Shaping a minibinder for a DUF2267 protein

A lone histidine, the only one in the target, sits at the edge of a largely helical site where hydrophobic side chains mingle with charged ones. The target is a DUF2267 domain-containing protein from the Parcubacteria group, and the binder has 67 residues and three helices.

Target sequence: MDKELIRKALGANIVEELGLGILPEEQKINMLAAVTELIGVRLMARVHEALPEGDREAFVKSVEGGSPETLFPWLKERGVDFDQLLLEEIAKAKEDLKKRAQAVK

Starting binder: MSLWERLAEILRELAEREVERMPEFLRRAVRRFRRKAARAAARFRSTGDVTDDDLDDFLADMLSDIV

The two are predicted to dock like this:
């Protein structure tokens, strides 16, 4: 996935959209790291679930080996649209955070 | 602890619960990603004078490098 497409999906200013602008810099960084971790964990779980059982080990080995140029076409051949799943997980994380941030306020 | 720090902990707990349900080989890949995120966050903290645009870029960078 291109970084520019991810920025577009996150929105023009994710810090402001999530209401984090009033936080000290360290707390902003901590919150964004936590959000990133959650998105990545959920995304990896979704890709793993979407793959046929016989392909799951190969997926993990490819991720550990760090060969993204071959991984994304390989996933697409198996009916897994990595970019679409990432966009969906970003949207879900933004909604989760917005709900929880409202409860904190 | 501030309410915002509690929220970050809740997000990490949600992530941890997902990891606990994963098979061991998937957990290894996830731990690698989490270490990359932690290193990137540490680098941002040490740089100082970080703008909101820089933080948006951080998130986009980390998500582009998941795989």
């Amino acid at each position: 996935m291109d970084k520019e497409l991810i920025r577009k999906a996150l929105g023009a200013n994710i810090v402001e959209e999530l209401g984090l602008g009033i936080l000290p810099e360290e707390q902003k960084i901590n919150m964004l790291a936590a959000v990133t971790e959650l998105i990545g964990v959920r995304l990896m779980a979704r890709v793993h679930e979407a793959l046929p059982e016989g392909d799951r080990e190969a997926f993990v080995k490819s991720v550990e080996g760090g060969s993204p140029e071959t991984l994304f076409p390989w996933l697409k051949e198996r009916g897994v649209d990595f970019d679409q799943l990432l966009l969906e997980e970003i949207a879900k994380a933004k909604e989760d955070l917005k709900k929880r941030a409202q409860a904190v306020k | 602890m501030s309410l915002w720090e509690r929220l970050a902990e809740i997000l990490r707990e949600l992530a941890e619960r997902e990891v606990e349900r994963m098979p061991e080989f998937l957990r290894r890949a996830v731990r690698r990603f989490r270490r990359k995120a932690a290193r990137a966050a540490a680098r941002f903290r040490s740089t100082g004078d970080v703008t909101d645009d820089d933080l948006d870029d951080f998130l986009a960078d980390m998500l582009s490098d998941i795989v």

Every structure and outcome here is a model's prediction, untested by experiment. Each step makes substitutions in the reference, the best binder so far, which is initially the starting design.

Step 1. Would serine 64 to asparagine be a predicted gain or loss for binding?

Result: Neither one. At the end of the binder's third helix, Ser64 rests against target Lys3, while asparagine reaches Met1 and Ile6 instead. The small polar residues seem to trade comparable contacts, and serine stays.

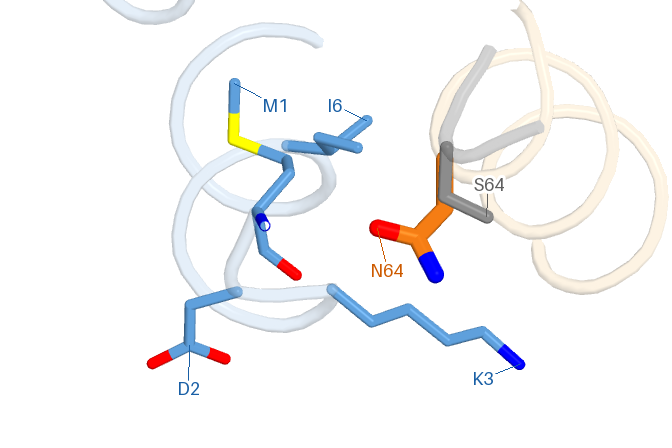
Serine 64 to asparagine near target Met1, Lys3 and Ile6, with the old side chain gray, the new one orange and target residues blue. The close-ups each come from a single predicted structure, whose polar contacts are dashed; the description keeps to bonds found in a majority of the models.

Step 2. Does leucine 7 to histidine leave the target more firmly bound in the model?

Result: No, just as firmly. Leu7, in the first helix, lies against target Met31, Leu97, Arg100 and Ala101. The more polar histidine keeps only Met31 and Arg100, which suggests the others are dispensable here. The reference stands.

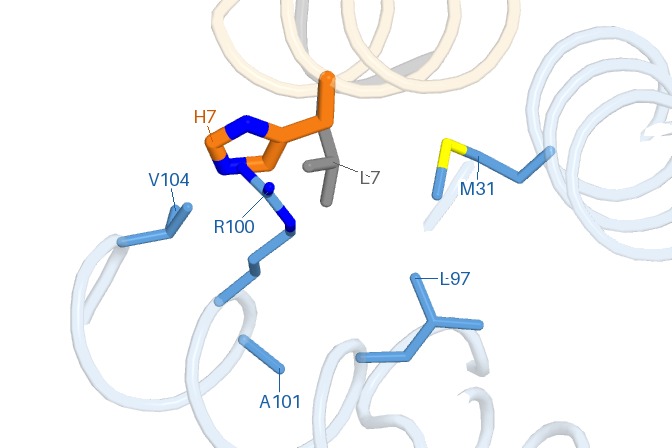
Leucine 7 to histidine among target Met31, Leu97, Arg100 and Ala101.

Step 3. With leucine 7 to phenylalanine and leucine 14 to tyrosine, is the binder predicted to bind more tightly?

Result: No; predicted binding is weaker. Phe7 keeps target Met31 and Arg100, exchanging Leu97 and Ala101 for Val104. Further along the helix, Tyr14 abandons target Leu38 and hydrogen-bonds to Arg100. Losing that leucine pairing may be costly, but either ring could be responsible, and both are dropped.

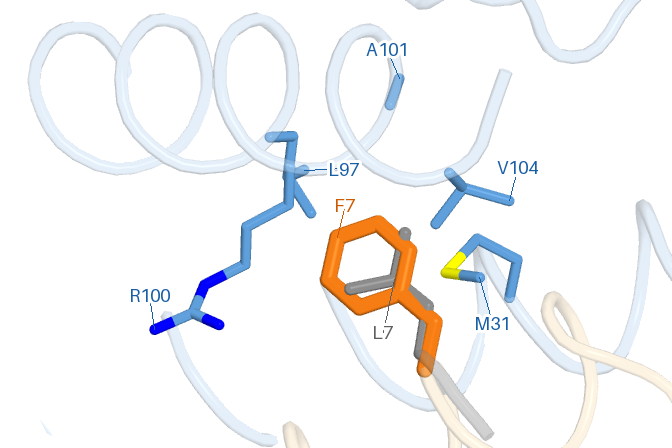
Leucine 7 to phenylalanine beside target Met31, Arg100 and Val104.

Step 4. Do arginine 12 to lysine and alanine 41 to serine make a poorer binder in the model?

Result: No, an equivalent one. Lys12 preserves arginine's hydrogen bond to target Asn30 and its contact with Ala34, but not the salt bridge to Glu37. In the second helix, residue 41 only grazes target Ile29 and Ala33 either way. The bridge appears expendable, though neither substitution is kept.

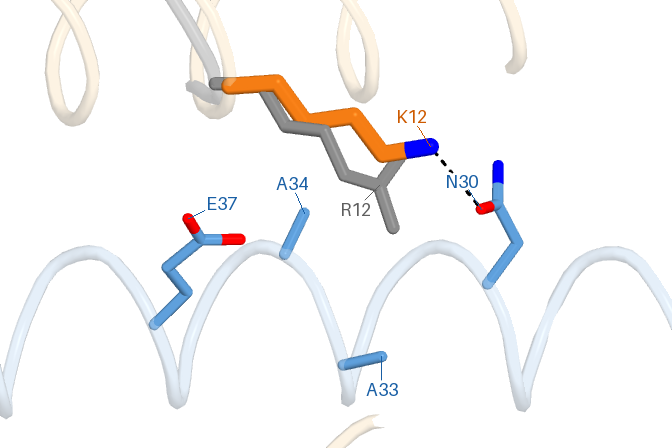
Arginine 12 to lysine near target Asn30, Ala34 and Glu37.

Step 5. Does valine 50 to phenylalanine weaken predicted binding?

Result: No, it looks unaffected. From the loop before the third helix, Val50 touches target Glu25, and the larger ring also reaches Ile29. The added contact brings no evident benefit, so valine remains.

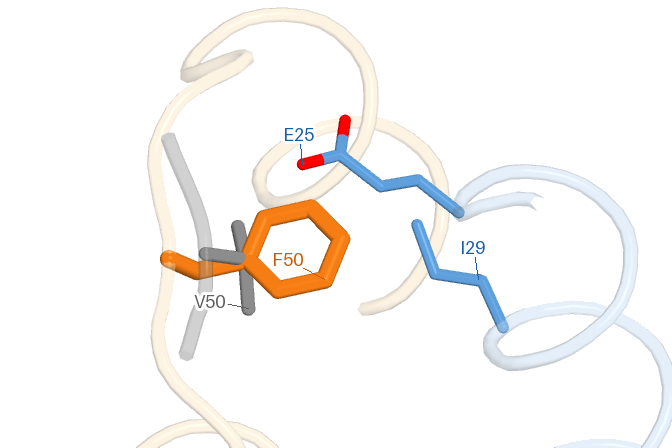
Valine 50 to phenylalanine beside target Glu25 and Ile29.

Step 6. Is isoleucine 10 to valine a computed gain or loss?

Result: Neither. Ile10, in the first helix, leans on target Arg100, which the shorter valine scarcely reaches. That contact probably contributes little, and the reference is unchanged.

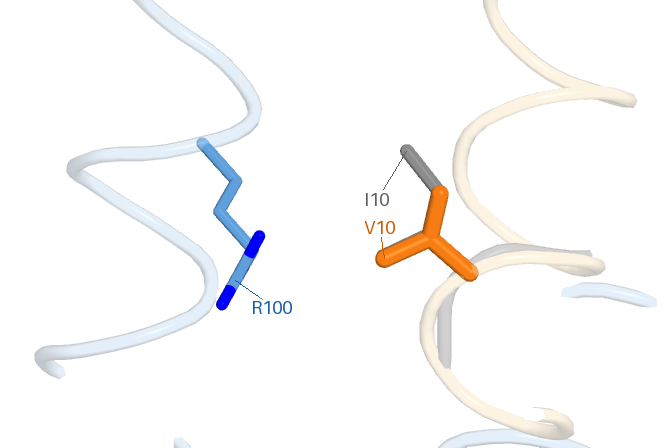
Isoleucine 10 to valine next to target Arg100.

Step 7. Are alanine 8 to glycine and leucine 63 to phenylalanine expected to hold the target more firmly?

Result: No, less firmly. Gly8 largely gives up alanine's contact with target Met31, and glycine tends to destabilize helices. Leu63 nestles among target Ile6, Leu10, Ile39 and Ile90, whereas phenylalanine keeps only Ile39 and shifts toward Thr36 and Leu86. A looser helix or an ill-fitting ring could explain the loss. Both are discarded.

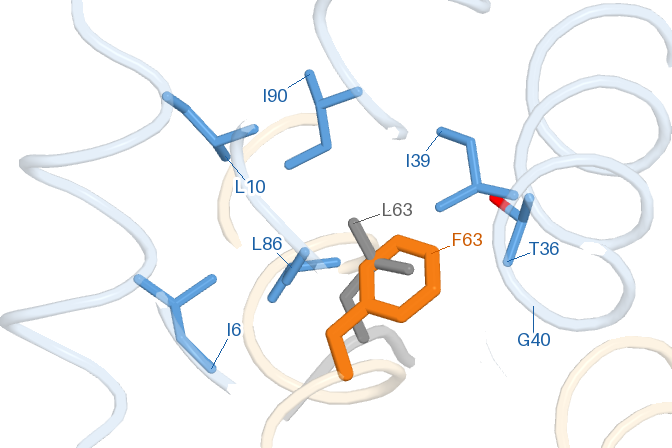
Leucine 63 to phenylalanine among target Ile6, Leu10, Thr36, Ile39, Leu86 and Ile90.

Step 8. Does the leucine 7 to valine variant bind more tightly in the model?

Result: No, binding is essentially unchanged. Like histidine, valine retains target Met31 and Arg100 while letting go of Leu97 and Ala101. Position 7 seems tolerant, which casts some suspicion on Tyr14 in step 3. Leucine stays.

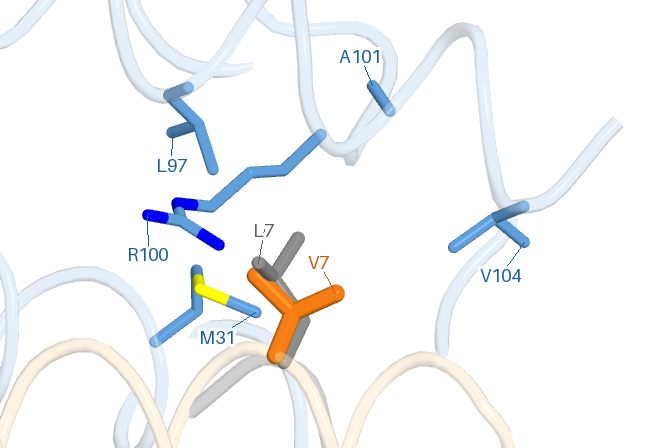
Leucine 7 to valine near target Met31, Leu97, Arg100 and Ala101.

Step 9. Is the variant with alanine 37 to glutamine and aspartate 56 to glutamate predicted to be a poorer binder?

Result: No, a better one. Ala37, in the second helix, has no lasting target contact, but glutamine hydrogen-bonds to the backbone of target Ala33 and lies against Thr36 and Glu37. In the third helix, Glu56 keeps aspartate's backbone hydrogen bond to target Ile14 and adds contact with Asn13. Longer polar side chains plausibly span gaps here, though their separate shares are unknown. This becomes the reference.

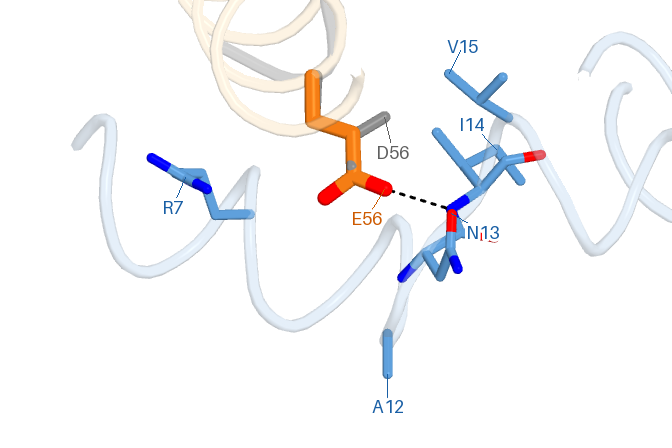
Aspartate 56 to glutamate beside target Asn13 and Ile14.

Step 10. Do arginine 28 to methionine, glycine 48 to serine, valine 50 to tyrosine and leucine 55 to tyrosine together weaken predicted binding?

Result: No, they strengthen it. Met28 forfeits a salt bridge to target Glu64, and Ser48 has no steady contact where glycine skimmed Glu25. Tyr50 still meets target Glu25, and Tyr55 keeps leucine's partners, Val15, Lys28 and Leu32. Nearby, binder Asp52 trades its bridge to target Lys28 for a hydrogen bond to Asn13. The tyrosines may cover this surface more fully, but the contacts do not clearly explain the gain. All four enter the reference.

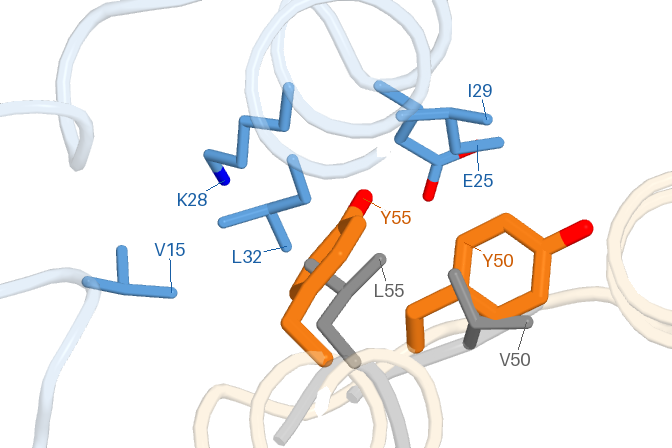
Leucine 55 to tyrosine and valine 50 to tyrosine near target Val15, Glu25, Lys28 and Leu32.

Step 11. Would glutamate 18 to histidine with phenylalanine 58 to tyrosine be a modelled gain or loss?

Result: A loss. His18, in the first helix, still touches target Val41 and Arg42 but lacks a negative charge to complement the arginine. Phe58, in the third, sits against target Ile29 and Leu32, whereas tyrosine only brushes Leu32 and Ala33, perhaps because its hydroxyl suits that greasy patch poorly. Either could matter, and neither is retained.

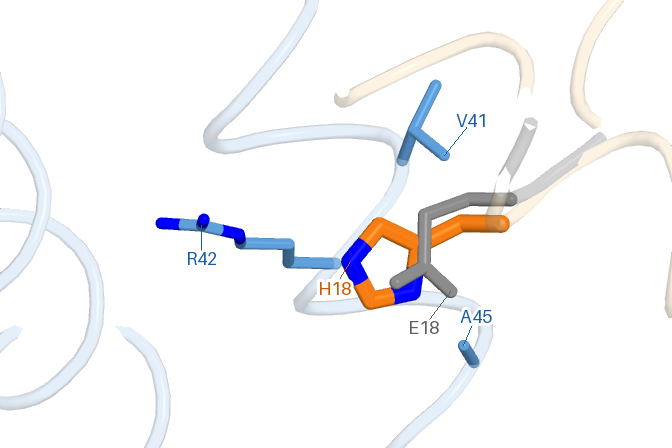
Glutamate 18 to histidine beside target Val41 and Arg42.

Step 12. Do alanine 29 to tryptophan and serine 64 to alanine give a firmer predicted hold on the target?

Result: No, a less firm one. Ala29, in the second helix, hardly reaches the target, while tryptophan presses on its Gly40, Val41, Met44 and Val63. Binder Phe33 meanwhile loses target Glu37 and Met44. Residue 64 skims target Met1 and Ile6 in both forms, so crowding by tryptophan is the likelier, though unproven, cause. The reference stands.

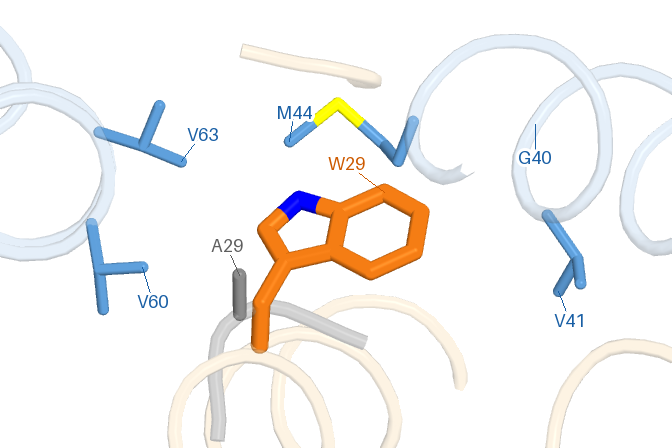
Alanine 29 to tryptophan against target Gly40, Val41, Met44 and Val63.

Step 13. With tryptophan 4 to leucine and methionine 62 to asparagine, is binding computed to be tighter?

Result: No; it is weaker. Trp4, early in the first helix, spans target Leu20, Leu23 and Ala101, and leucine swaps Ala101 for Met31. Met62, in the third helix, covers target Ala33 and Thr36, but asparagine keeps only Thr36. Both substitutions shed hydrophobic surface, a plausible cause, and both are set aside.

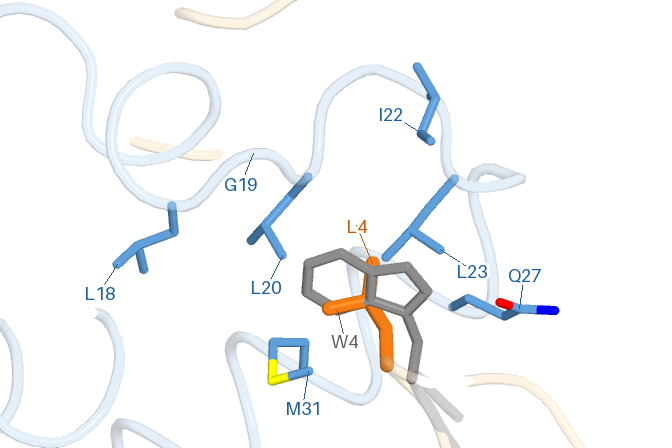
Tryptophan 4 to leucine near target Leu20, Leu23 and Met31.

Step 14. Do leucine 11 to alanine, methionine 22 to arginine, phenylalanine 44 to leucine and tyrosine 55 to leucine make a poorer predicted binder?

Result: Yes, a far poorer one. Ala11 keeps target Ala34 but loses Val35. In the loop after the first helix, Arg22 leaves target Val41 and Ala45 for a hydrogen bond to His48 and a salt bridge to Glu49. Leu44 still touches target Ile29, and Leu55 retains tyrosine's partners. Lost hydrophobic packing is a reasonable suspect, but this step cannot apportion blame. None is kept.

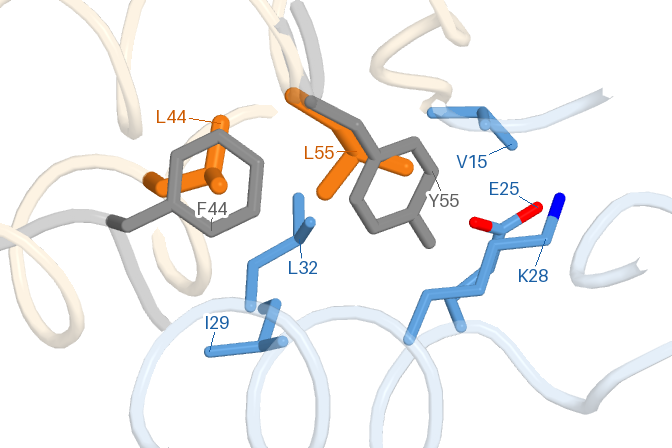
Tyrosine 55 to leucine and phenylalanine 44 to leucine near target Val15, Lys28, Ile29 and Leu32.

Step 15. Does methionine 22 to arginine alone weaken predicted binding?

Result: Yes, greatly. Arginine again bridges to target Glu49 and this time keeps Ala45, but methionine's contact with Val41 is lost once more. An exposed salt bridge apparently cannot replace nonpolar cover over that valine. This substitution could by itself account for the previous loss, and methionine stays.

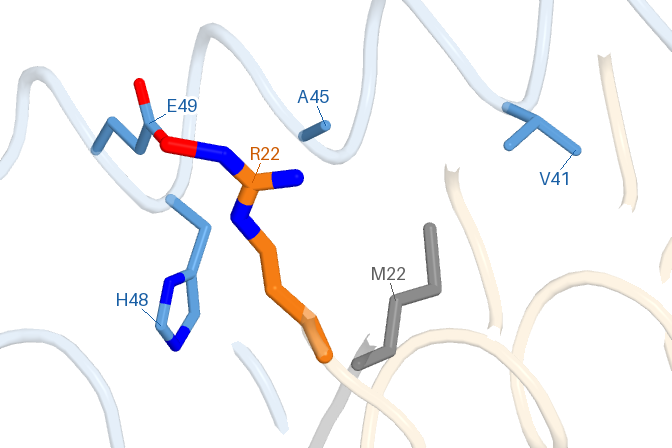
Methionine 22 to arginine near target Val41, Ala45 and Glu49.

Step 16. Would methionine 28 to arginine be a predicted gain or loss?

Result: A gain. Met28, in the second helix, makes only glancing contact with target Glu64, and arginine restores the original salt bridge. Here the charge displaces almost no packing, which probably explains the contrast with position 22. It also suggests that step 10 improved despite its methionine. Arginine is kept.

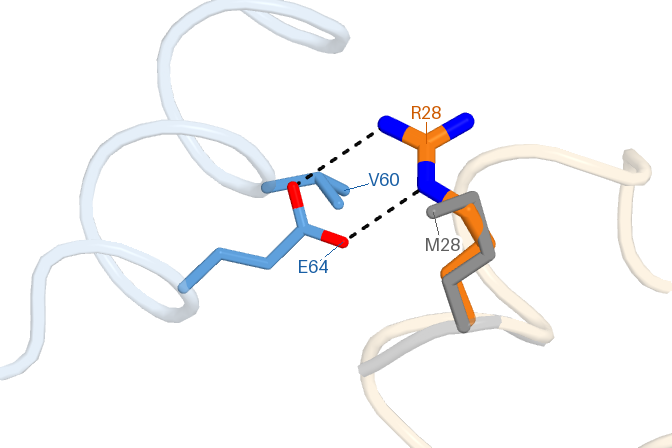
Methionine 28 to arginine beside target Glu64.

This reference is the best design overall, predicted to bind far better than the start and with a confidently modelled interface. It carries Gln37, Ser48, Tyr50, Tyr55 and Glu56 as its differences from the starting binder.

Final binder: MSLWERLAEILRELAEREVERMPEFLRRAVRRFRRKQARAAARFRSTSDYTDDDYEDFLADMLSDIV

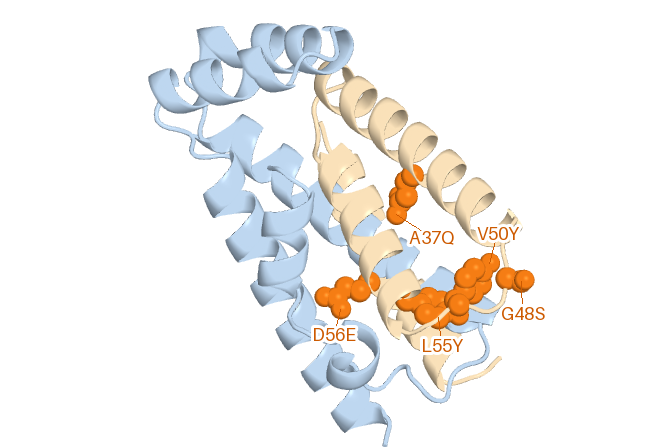
The final complex, with the target pale blue, the binder pale orange and side chains that differ from the start as orange spheres.

The predictions favor a hydrophobic core of contacts supported by well-placed polar ones. The clearest preferences are methionine over arginine at binder position 22, covering target Val41 and Ala45, and arginine at 28, facing target Glu64. With less certainty, because they were changed in groups, they favor keeping the binder's nonpolar Trp4, Ala8, Leu14, Phe58, Met62 and Leu63, along with acidic Glu18 beside target Arg42.

They also favor, as sets, long polar side chains at binder positions 37 and 56, reaching the target backbone at Ala33 and Ile14, and tyrosines at 50 and 55 with serine at 48. Binder positions 7, 10, 12, 41 and 64 tolerate modest changes. What the models suggest avoiding is a positive charge at 22, probably a bulky ring at 14, 29 or 63, and any trade of snug hydrophobic packing for a surface salt bridge.